The surface covered by this antibody Fv lay near the N-terminus of a STAS/SEC14 domain-containing protein from Hymenobacter, where an exposed strand ran beside a helix. All structures and effects on binding described here were a prediction model's presumably reasonable guesses, not measurements.

Target sequence: MGRILEHPDGYAWVLYKESPRELTEFWALLTHLGQLLLRRQWRRILVDMHLIQPLSEPEKQFLVDEWYTRKIARPEHVCVAYVVARDAIARLSIHQIQAEARKQNKSDAFQTLAEAQAYLLSCPI

Starting Fv, numbered sequentially along each chain: VH: EVQLVQSGAEVKKPGASVKVSCKASGYTDDVDGFHWVRQAPGQGLEWIGGINPQAGFIKYRQKFQGRVTMTADTSTSTVYMELSSLRSEDTAVYYCARLPLLYTISFDDDDEYVWGQGTLVTVSS VL: DVQVTQSPSSLSASVGDRVTITCRSSQSIDPDYSDGYLSWYLHKPGKAPQLLIYEVSNRASGVPDRFSGSGSGTDFTLTISSLQPEDFATYYCMQEYRYTATFGQGTKVEIK

Here is the predicted structure of the unmutated complex.
């Protein structure tokens, strides 16, 4: 369902694969992401969504209830760059949570990896 | 099942360059890194460098910095290693491989640590 | 770059012997920072290398229970509890540190 890479430029790289997700796997990835950011003292995240399958309603609710609230341990302030989904239904499902994401963290969405990486360079460390 | 298939043997003169290809099956949209390792006759294994095409970073062993170039074509799931200014001591079998490195964490159980079949490069006058 | 030294460089042993190979690296592995760890490989002439142990002590899929890895800091050990005929090969450790990798020089295990 996905991977996390500790990028040499000092940010977490999160890739969601095309394969279906279980909610427990989604929870496990976010838990590990939070722990990584705290351990490394990192605040920057690149979320590569170009392959992602649409977010389910439970997944959207889980992000609101657990990740954005910091019930899953993570740094208080993070900067997030998204690479947009190529699937139109997936893009729509992500748009439905983006207004809430922007209230919680500095974030923006981009068409390319290069644009997303450039945005992360502009983020406070 | 993951396989790495390398290009065929090469015979080169000193001062020339060689470009070895490594085609991966099942990796088209993955953030996995690829590594190049060589073994000269009578010698041990020597790591040359690695490339992570999706995450956009490359690392070379310092000894090869300036002589090696690693590239990728994600549309064909193929990575390349080019070694320039060849010398007789560059005669070796060159392997591409997926190595178990800690900078990547998978939330699927589909990672396979595999090696290509090897490519003999002979440098002789 | 990390320096990695294996010992011994070669050994002779009989089927059924317990074999121990050690690896020492110039950099300590610190699991809290995810900056490195050590793996072990088996290599026979004419074949690609085969992963035996990753993350110090985890056996790769299909690797028999007679292979075990241990260690911490800069010192690591591969143990073969009862050597089998198919185990005569050259063994390498590999240290990963800060996105680069270094192989030890190898240990050739030969029939006595």
């Amino acid at each position: 369902m996905g991977r996390i890479l500790e990028h040499p430029d000092g940010y977490a790289w999160v890739l969601y694969k095309e394969s279906p997700r279980e909610l427990t796997e989604f929870w496990a990835l976010l838990t590990h992401l939070g722990q990584l950011l705290l351990r490394r003292q990192w605040r920057r995240i690149l979320v590569d969504m170009h392959l992602i399958q649409p977010l389910s309603e439970p997944e959207k609710q889980f992000l609101v209830d657990e990740w954005y609230t910091r019930k899953i341990a993570r740094p208080e302030h993070v900067c997030v760059a998204y690479v947009v989904a190529r699937d139109a239904i997936a893009r729509l499902s992500i748009h439905q949570i983006q207004a809430e994401a922007r209230k919680q963290n500095k974030s923006d969405a981009f068409q390319t990896l290069a644009e997303a990486q450039a945005y992360l360079l502009s983020c406070p460390i | 099942e993951v396989q790495l298939v390398q290009s065929g043997a090469e015979v080169k003169k000193p001062g020339a360059s060689v470009k070895v290809s490594c085609k991966a099956s099942g990796y088209t949209d993955d953030v996995d890194g690829f590594h190049w390792v060589r073994q000269a006759p009578g010698q041990g294994l020597e790591w040359i460098g690695g490339i992570n095409p999706q995450a956009g970073f490359i690392k070379y062993r310092q000894k090869f910095q300036g002589r090696v170039t690693m590239t990728a074509d994600t549309s064909t799931s193929t990575v390349y290693m080019e070694l320039s200014s060849l010398r007789s001591e560059d005669t070796a079998v060159y392997y591409c491989a997926r190595l178990p490195l800690l900078y990547t964490i998978s939330f699927d159980d589909d990672d396979e640590y595999v090696w290509g079949q090897g490519t003999l490069v002979t440098v002789s006058s | 770059d990390v320096q990695v030294t294996q010992s011994p460089s070669s050994l002779s042993a009989s089927v059924g012997d317990r074999v121990t190979i050690t690896c020492r690296s110039s950099q300590s592995i610190d699991p809290d920072y995810s900056d490195g760890y050590l793996s072990w490989y088996l290599h026979k002439p004419g074949k690609a290398p085969q992963l035996l142990i990753y993350e110090v002590s985890n056996r790769a899929s299909g690797v028999p229970d007679r292979f075990s890895g241990s260690g911490s800091g800069t010192d690591f050990t591969l143990t073969i509890s009862s050597l089998q005929p198919e185990d005569f090969a050259t063994y390498y450790c590999m240290q990963e540190y800060r996105y680069t990798a270094t192989f030890g020089q190898g240990t050739k295990v030969e029939i006595k």

In CDR-H3, heavy-chain Tyr103, Ile105 and Phe107 formed backbone hydrogen bonds with target Glu6, Ile4 and Gly2, and the phenylalanine ring reached the helix at target Ala28, Leu29 and His32. Heavy-chain aspartates paired with target Arg3 and Lys17, while CDR-H2 lay over target His7, Pro8 and Trp13. Each step made replacements in the parent, the best design up to that point.

Heavy-chain T104K/light-chain Y33G likely made a poorer binder than the parent. Heavy-chain Thr104 had rested against target Arg3, whereas lysine only grazed target Ile4 and Leu5, and heavy-chain Asp111 lost its salt bridge to the arginine. Another positive charge may have been unwelcome there, although the glycine also removed faint contacts with target Glu6, Arg39 and Arg40.

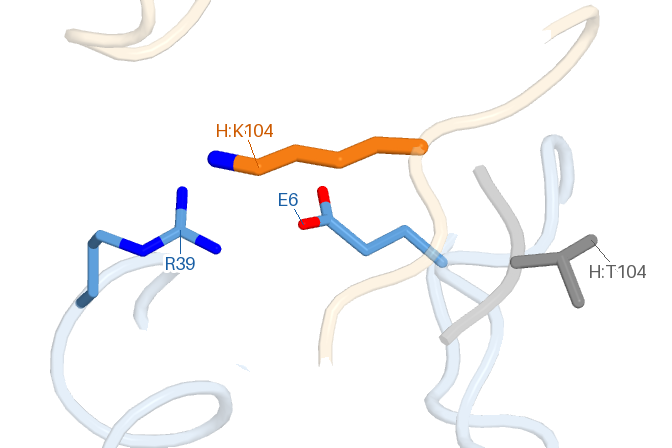
Heavy-chain T104K is shown with the old binder laid onto the new pose, the old side chain gray, the new one orange, and target Glu6 and Arg39 blue. Each close-up shows one of several predicted models, with close polar atoms joined by dashes; the description keeps to bonds found in a majority of the models.

The heavy-chain D111Y/light-chain A101S variant was expected to bind more tightly, and became the parent. Tyrosine traded the aspartate's salt bridge for a glancing contact with target Arg3, and heavy-chain Val31 left target Leu15. Light-chain position 101 had no steady contact before or after, so the contacts did not explain the gain.

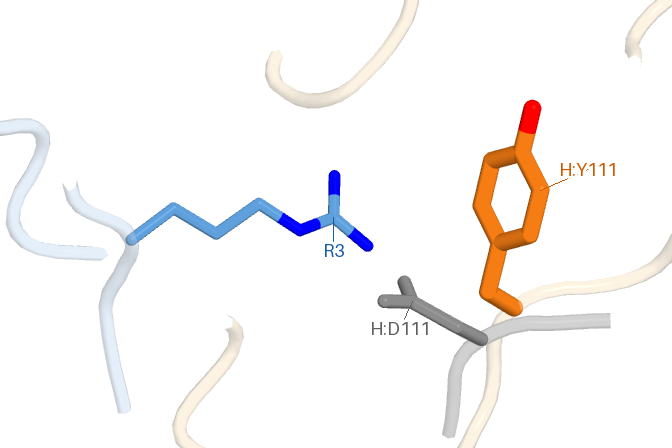
Heavy-chain D111Y is shown beside target Arg3.

With heavy-chain L99P/light-chain E96H, predicted binding went up, and both replacements were kept. Neither position engaged the target in either form, but heavy-chain Val31 regained target Leu15. Any benefit was probably indirect, perhaps because proline, which restricts the backbone, steadied CDR-H3.

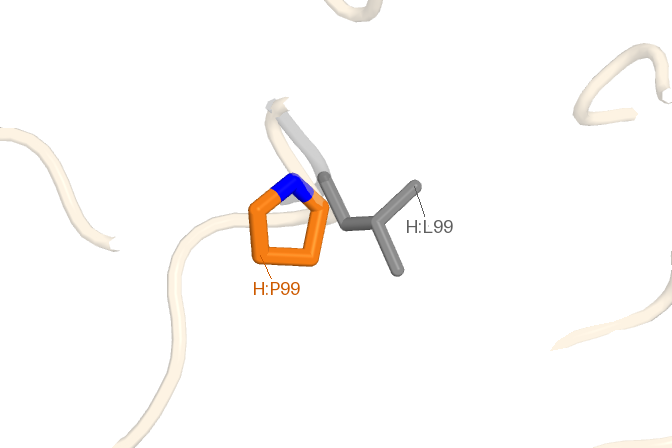
Heavy-chain L99P is shown with no target residue near enough to draw.

Heavy-chain T104V/light-chain Y99W likely gave a weaker binder. Valine added target Leu5 to the threonine's contact with target Arg3, and tryptophan added target His7 while keeping the tyrosine's hydrogen bond to the target Glu6 backbone. However, target Arg3 lost its packing with heavy-chain Leu101 and its salt bridge with heavy-chain Asp108, which may have outweighed the gains.

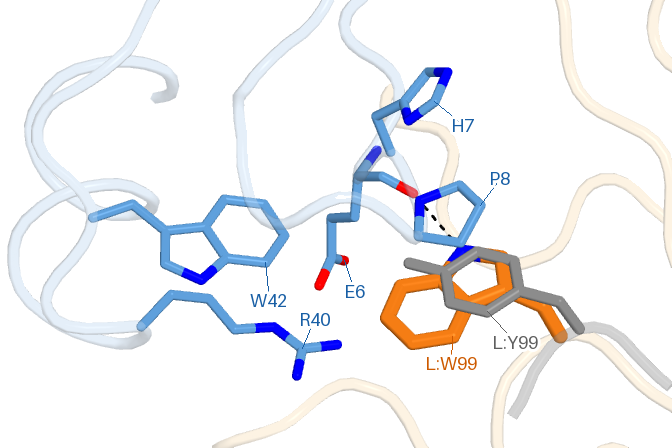
Light-chain Y99W is shown with target Glu6, His7, Pro8, Arg40 and Trp42.

The heavy-chain D32Y/A55K variant was expected to bind far more weakly, and could not be placed reliably on the target. Heavy-chain Asp32 had formed a salt bridge with target Arg3, while heavy-chain Ala55 had sat against target Trp13, with backbone hydrogen bonds to target His7 and Gln117. Losing the charge pair or crowding the alanine's site could each have been responsible.

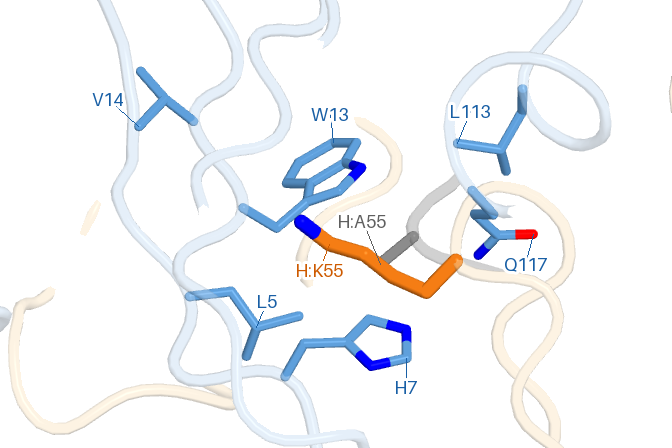
Heavy-chain A55K is laid onto the parent's pose near target His7, Trp13 and Gln117.

Predicted binding went down with heavy-chain D30E/T104V. Heavy-chain Asp30 had paired with both target Arg3 and Lys17, but the longer glutamate kept only the lysine. Valine again reached target Leu5, and heavy-chain Asp108 again lost target Arg3, suggesting that exchanging the threonine's hydroxyl for a methyl disturbed nearby charge pairs.

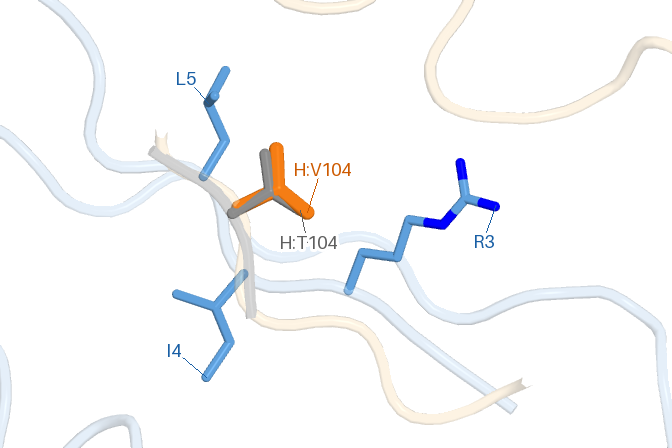
Heavy-chain T104V is shown with target Arg3, Ile4 and Leu5.

Heavy-chain S106T/F107N likely produced a far poorer binder, with no dependable bound arrangement. The serine had hydrogen-bonded to target Arg3, and the phenylalanine had nestled among target Ile4, Ala28, Leu29 and His32. A small, polar asparagine would cover that largely nonpolar patch badly, though the threonine may have contributed.

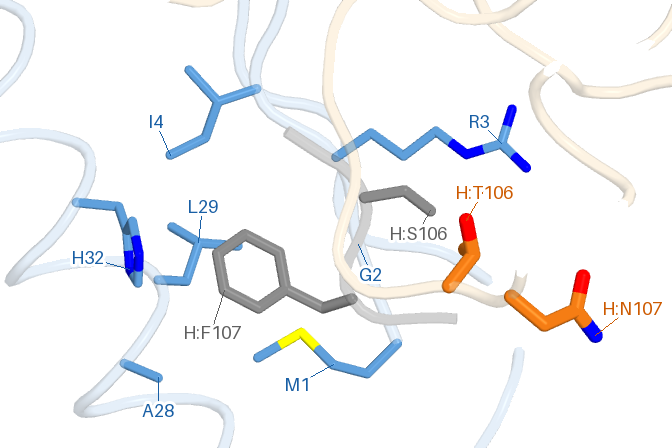
Heavy-chain S106T/F107N is laid onto the parent's pose near target Arg3, Ile4, Leu29 and His32.

The heavy-chain Y111G/light-chain Y99W variant was expected to bind less tightly. Glycine gave up the tyrosine's marginal contact with target Arg3, and the salt bridge from heavy-chain Asp108 to that arginine disappeared, possibly because the loop became more flexible. Tryptophan once more reached target His7 without a net benefit.

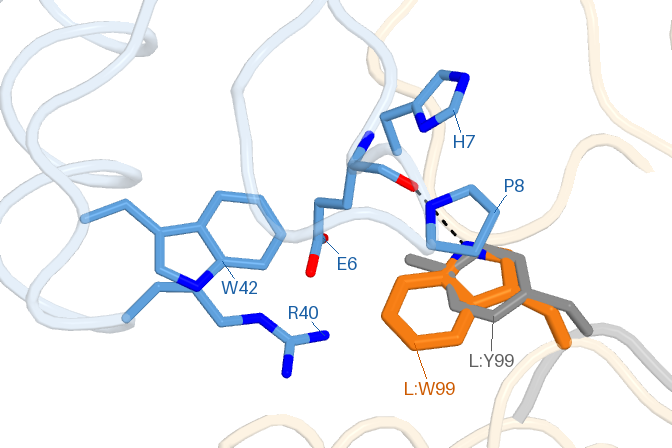
Light-chain Y99W is shown beside target Glu6, His7 and Pro8.

With heavy-chain S106E/light-chain S34H, predicted binding rose, and this variant became the parent. Where heavy-chain Ser106 had offered target Arg3 a hydrogen bond, glutamate formed salt bridges with both target Arg3 and Lys17. An acid between these basic groups plausibly outweighed the losses, which included the hydrogen bond from light-chain Ser34 to target Glu6, a residue the histidine only brushed.

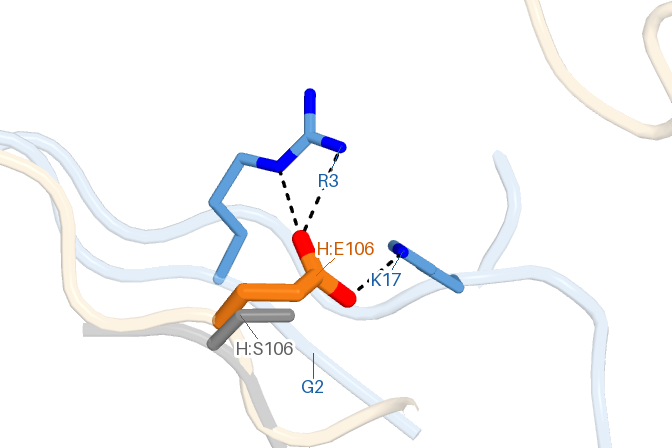
Heavy-chain S106E is shown with target Gly2, Arg3 and Lys17.

Heavy-chain G56T/F57A likely made a far weaker binder. Threonine lost the glycine's backbone hydrogen bond to target Gln117, and alanine kept target His7 and Pro8 but fell short of target Leu5. Heavy-chain Tyr103 also lost its backbone pairing with target Glu6, so the disturbance apparently spread to CDR-H3. New light-chain contacts with target Arg39 did not compensate.

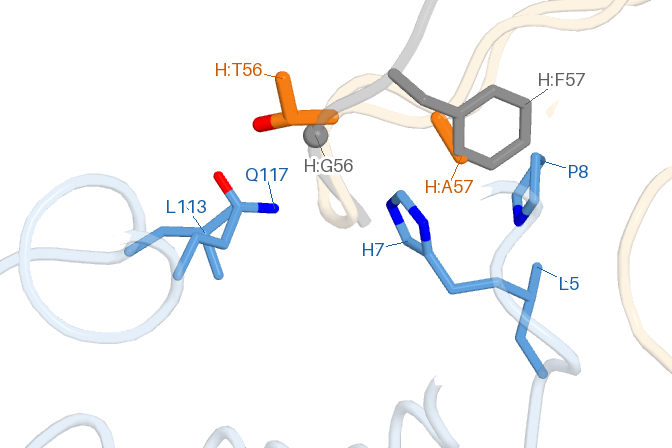
Heavy-chain G56T/F57A is shown with target Leu5, His7, Pro8, Leu113 and Gln117.

The heavy-chain L101I/Y103F variant was expected to bind much more weakly. Isoleucine lost only the leucine's faint contact with target Arg3, and phenylalanine preserved the backbone bond to target Glu6. The contacts did not account for so large a drop from such conservative replacements.

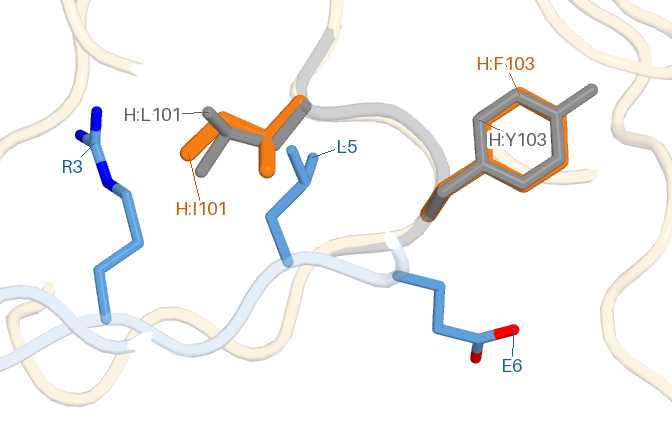
Heavy-chain L101I/Y103F is shown with target Arg3, Leu5 and Glu6.

Predicted binding fell sharply with heavy-chain G56T/T104E. The new contacts looked attractive: threonine met target Leu113 and hydrogen-bonded to target Gln117, while glutamate turned packing against target Arg3 into a salt bridge. Yet heavy-chain Ala55 lost its bond to target Gln117 and heavy-chain Asp29 left target Leu51, suggesting that the new side chains fitted at the expense of other residues.

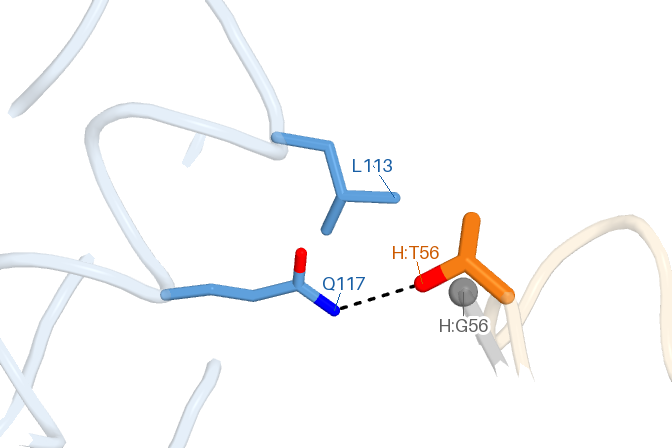
Heavy-chain G56T is shown with target Leu113 and Gln117.

Heavy-chain D29P/G56A likely yielded a poorer binder. Proline gave up the aspartate's packing against target Lys17 and Leu51, and alanine lost the glycine's backbone bond to target Gln117. Glycine adopts backbone angles that other residues resist, so even a methyl group may have been awkward here.

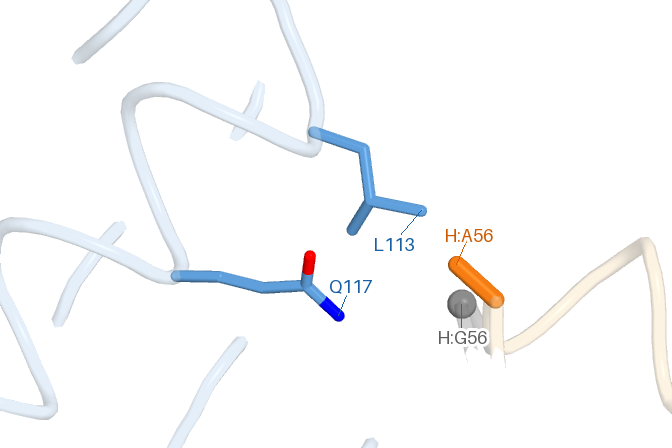
Heavy-chain G56A is shown with target Leu113 and Gln117.

The heavy-chain N52E/light-chain D32G variant was expected to bind far less tightly. Neither original residue had held a steady contact. Glutamate gained a salt bridge to target Arg3 and glycine skimmed target Arg39, but heavy-chain Gln54 and Ala55 lost hydrogen bonds to target Arg3 and His7, respectively. The added acid may have displaced a better arrangement of CDR-H2.

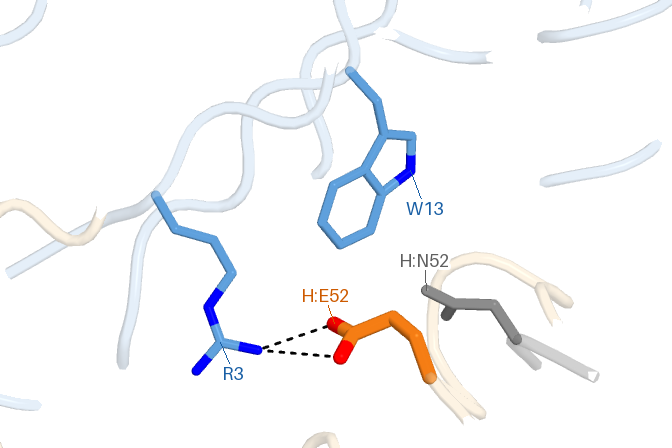
Heavy-chain N52E is shown with target Arg3 and Trp13.

With heavy-chain G56N/D108M, predicted binding dropped steeply. Heavy-chain Asp108 had bonded to the target Met1 backbone and paired with target Lys17, whereas uncharged methionine merely grazed target Glu25. Asparagine lost the glycine's bond to target Gln117, the Fv shifted, and further CDR-H2 contacts disappeared. Either replacement could have loosened an anchor.

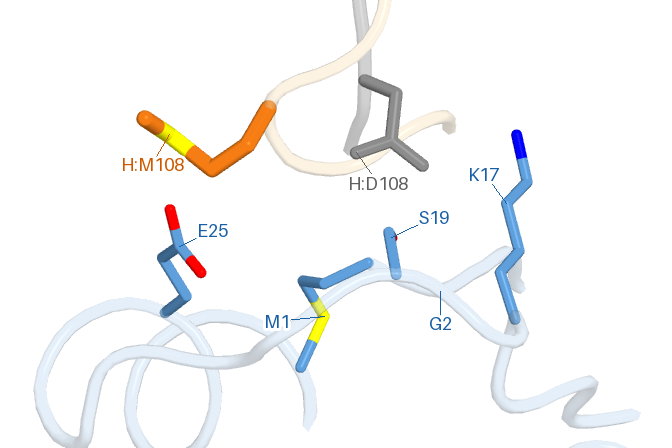
Heavy-chain D108M is shown with target Met1, Lys17 and Glu25.

Heavy-chain A55P/Y111D likely gave a far poorer binder. Proline stayed against target Trp13 but lost the alanine's backbone bond to target His7, consistent with its lack of an amide hydrogen. Aspartate replaced the tyrosine's slight contact with target Arg3 without recovering the original salt bridge, and heavy-chain Gln54 also lost its bond to that arginine.

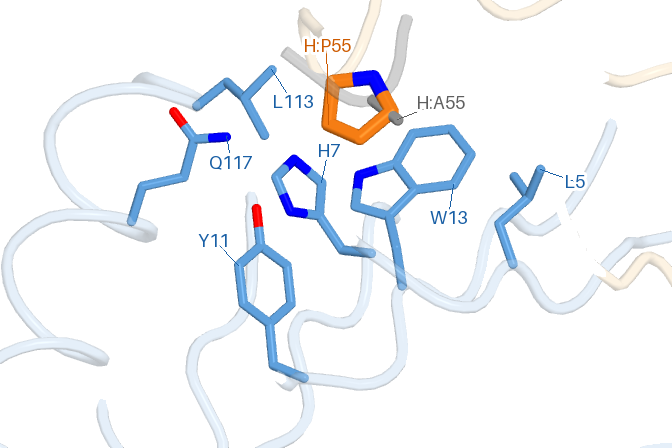
Heavy-chain A55P is shown with target His7, Trp13 and Gln117.

The best design came from the ninth step and carried heavy-chain L99P/S106E/D111Y and light-chain S34H/E96H/A101S. It was predicted to bind far better than the starting Fv, with a confidently modelled interface.

Final sequence: VH: EVQLVQSGAEVKKPGASVKVSCKASGYTDDVDGFHWVRQAPGQGLEWIGGINPQAGFIKYRQKFQGRVTMTADTSTSTVYMELSSLRSEDTAVYYCARPPLLYTIEFDDDYEYVWGQGTLVTVSS VL: DVQVTQSPSSLSASVGDRVTITCRSSQSIDPDYHDGYLSWYLHKPGKAPQLLIYEVSNRASGVPDRFSGSGSGTDFTLTISSLQPEDFATYYCMQHYRYTSTFGQGTKVEIK

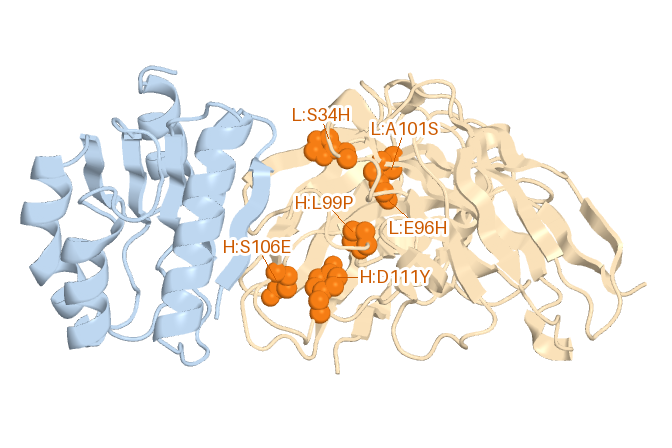
The final complex is shown with the target pale blue, the binder pale orange, and side chains that differ from the start as orange spheres.

Because replacements came in pairs, individual roles remained inferences. The predictions favored a CDR-H3 whose backbone paired with the target strand through heavy-chain Tyr103, Ile105 and Phe107, with the last supplying a large nonpolar ring against the helix. They favored acids at heavy-chain positions 32, 106 and 108 facing target Arg3 and Lys17. In CDR-H2, they favored small heavy-chain Ala55 and Gly56 for backbone bonds to target His7 and Gln117, followed by heavy-chain Phe57 across target Leu5 and Pro8. Heavy-chain Pro99 and Tyr111 accompanied gains despite little or no direct contact.

The predictions disfavored variants that enlarged the small CDR-H2 residues, removed either phenylalanine ring, replaced heavy-chain Thr104 or light-chain Tyr99, or altered heavy-chain Leu101 and Tyr103 together. Nor was a new salt bridge to target Arg3 enough: glutamate accompanied a predicted gain at heavy-chain position 106, where the surrounding backbone bonds survived, but large losses at heavy-chain positions 52 and 104, in variants that broke such bonds in CDR-H2.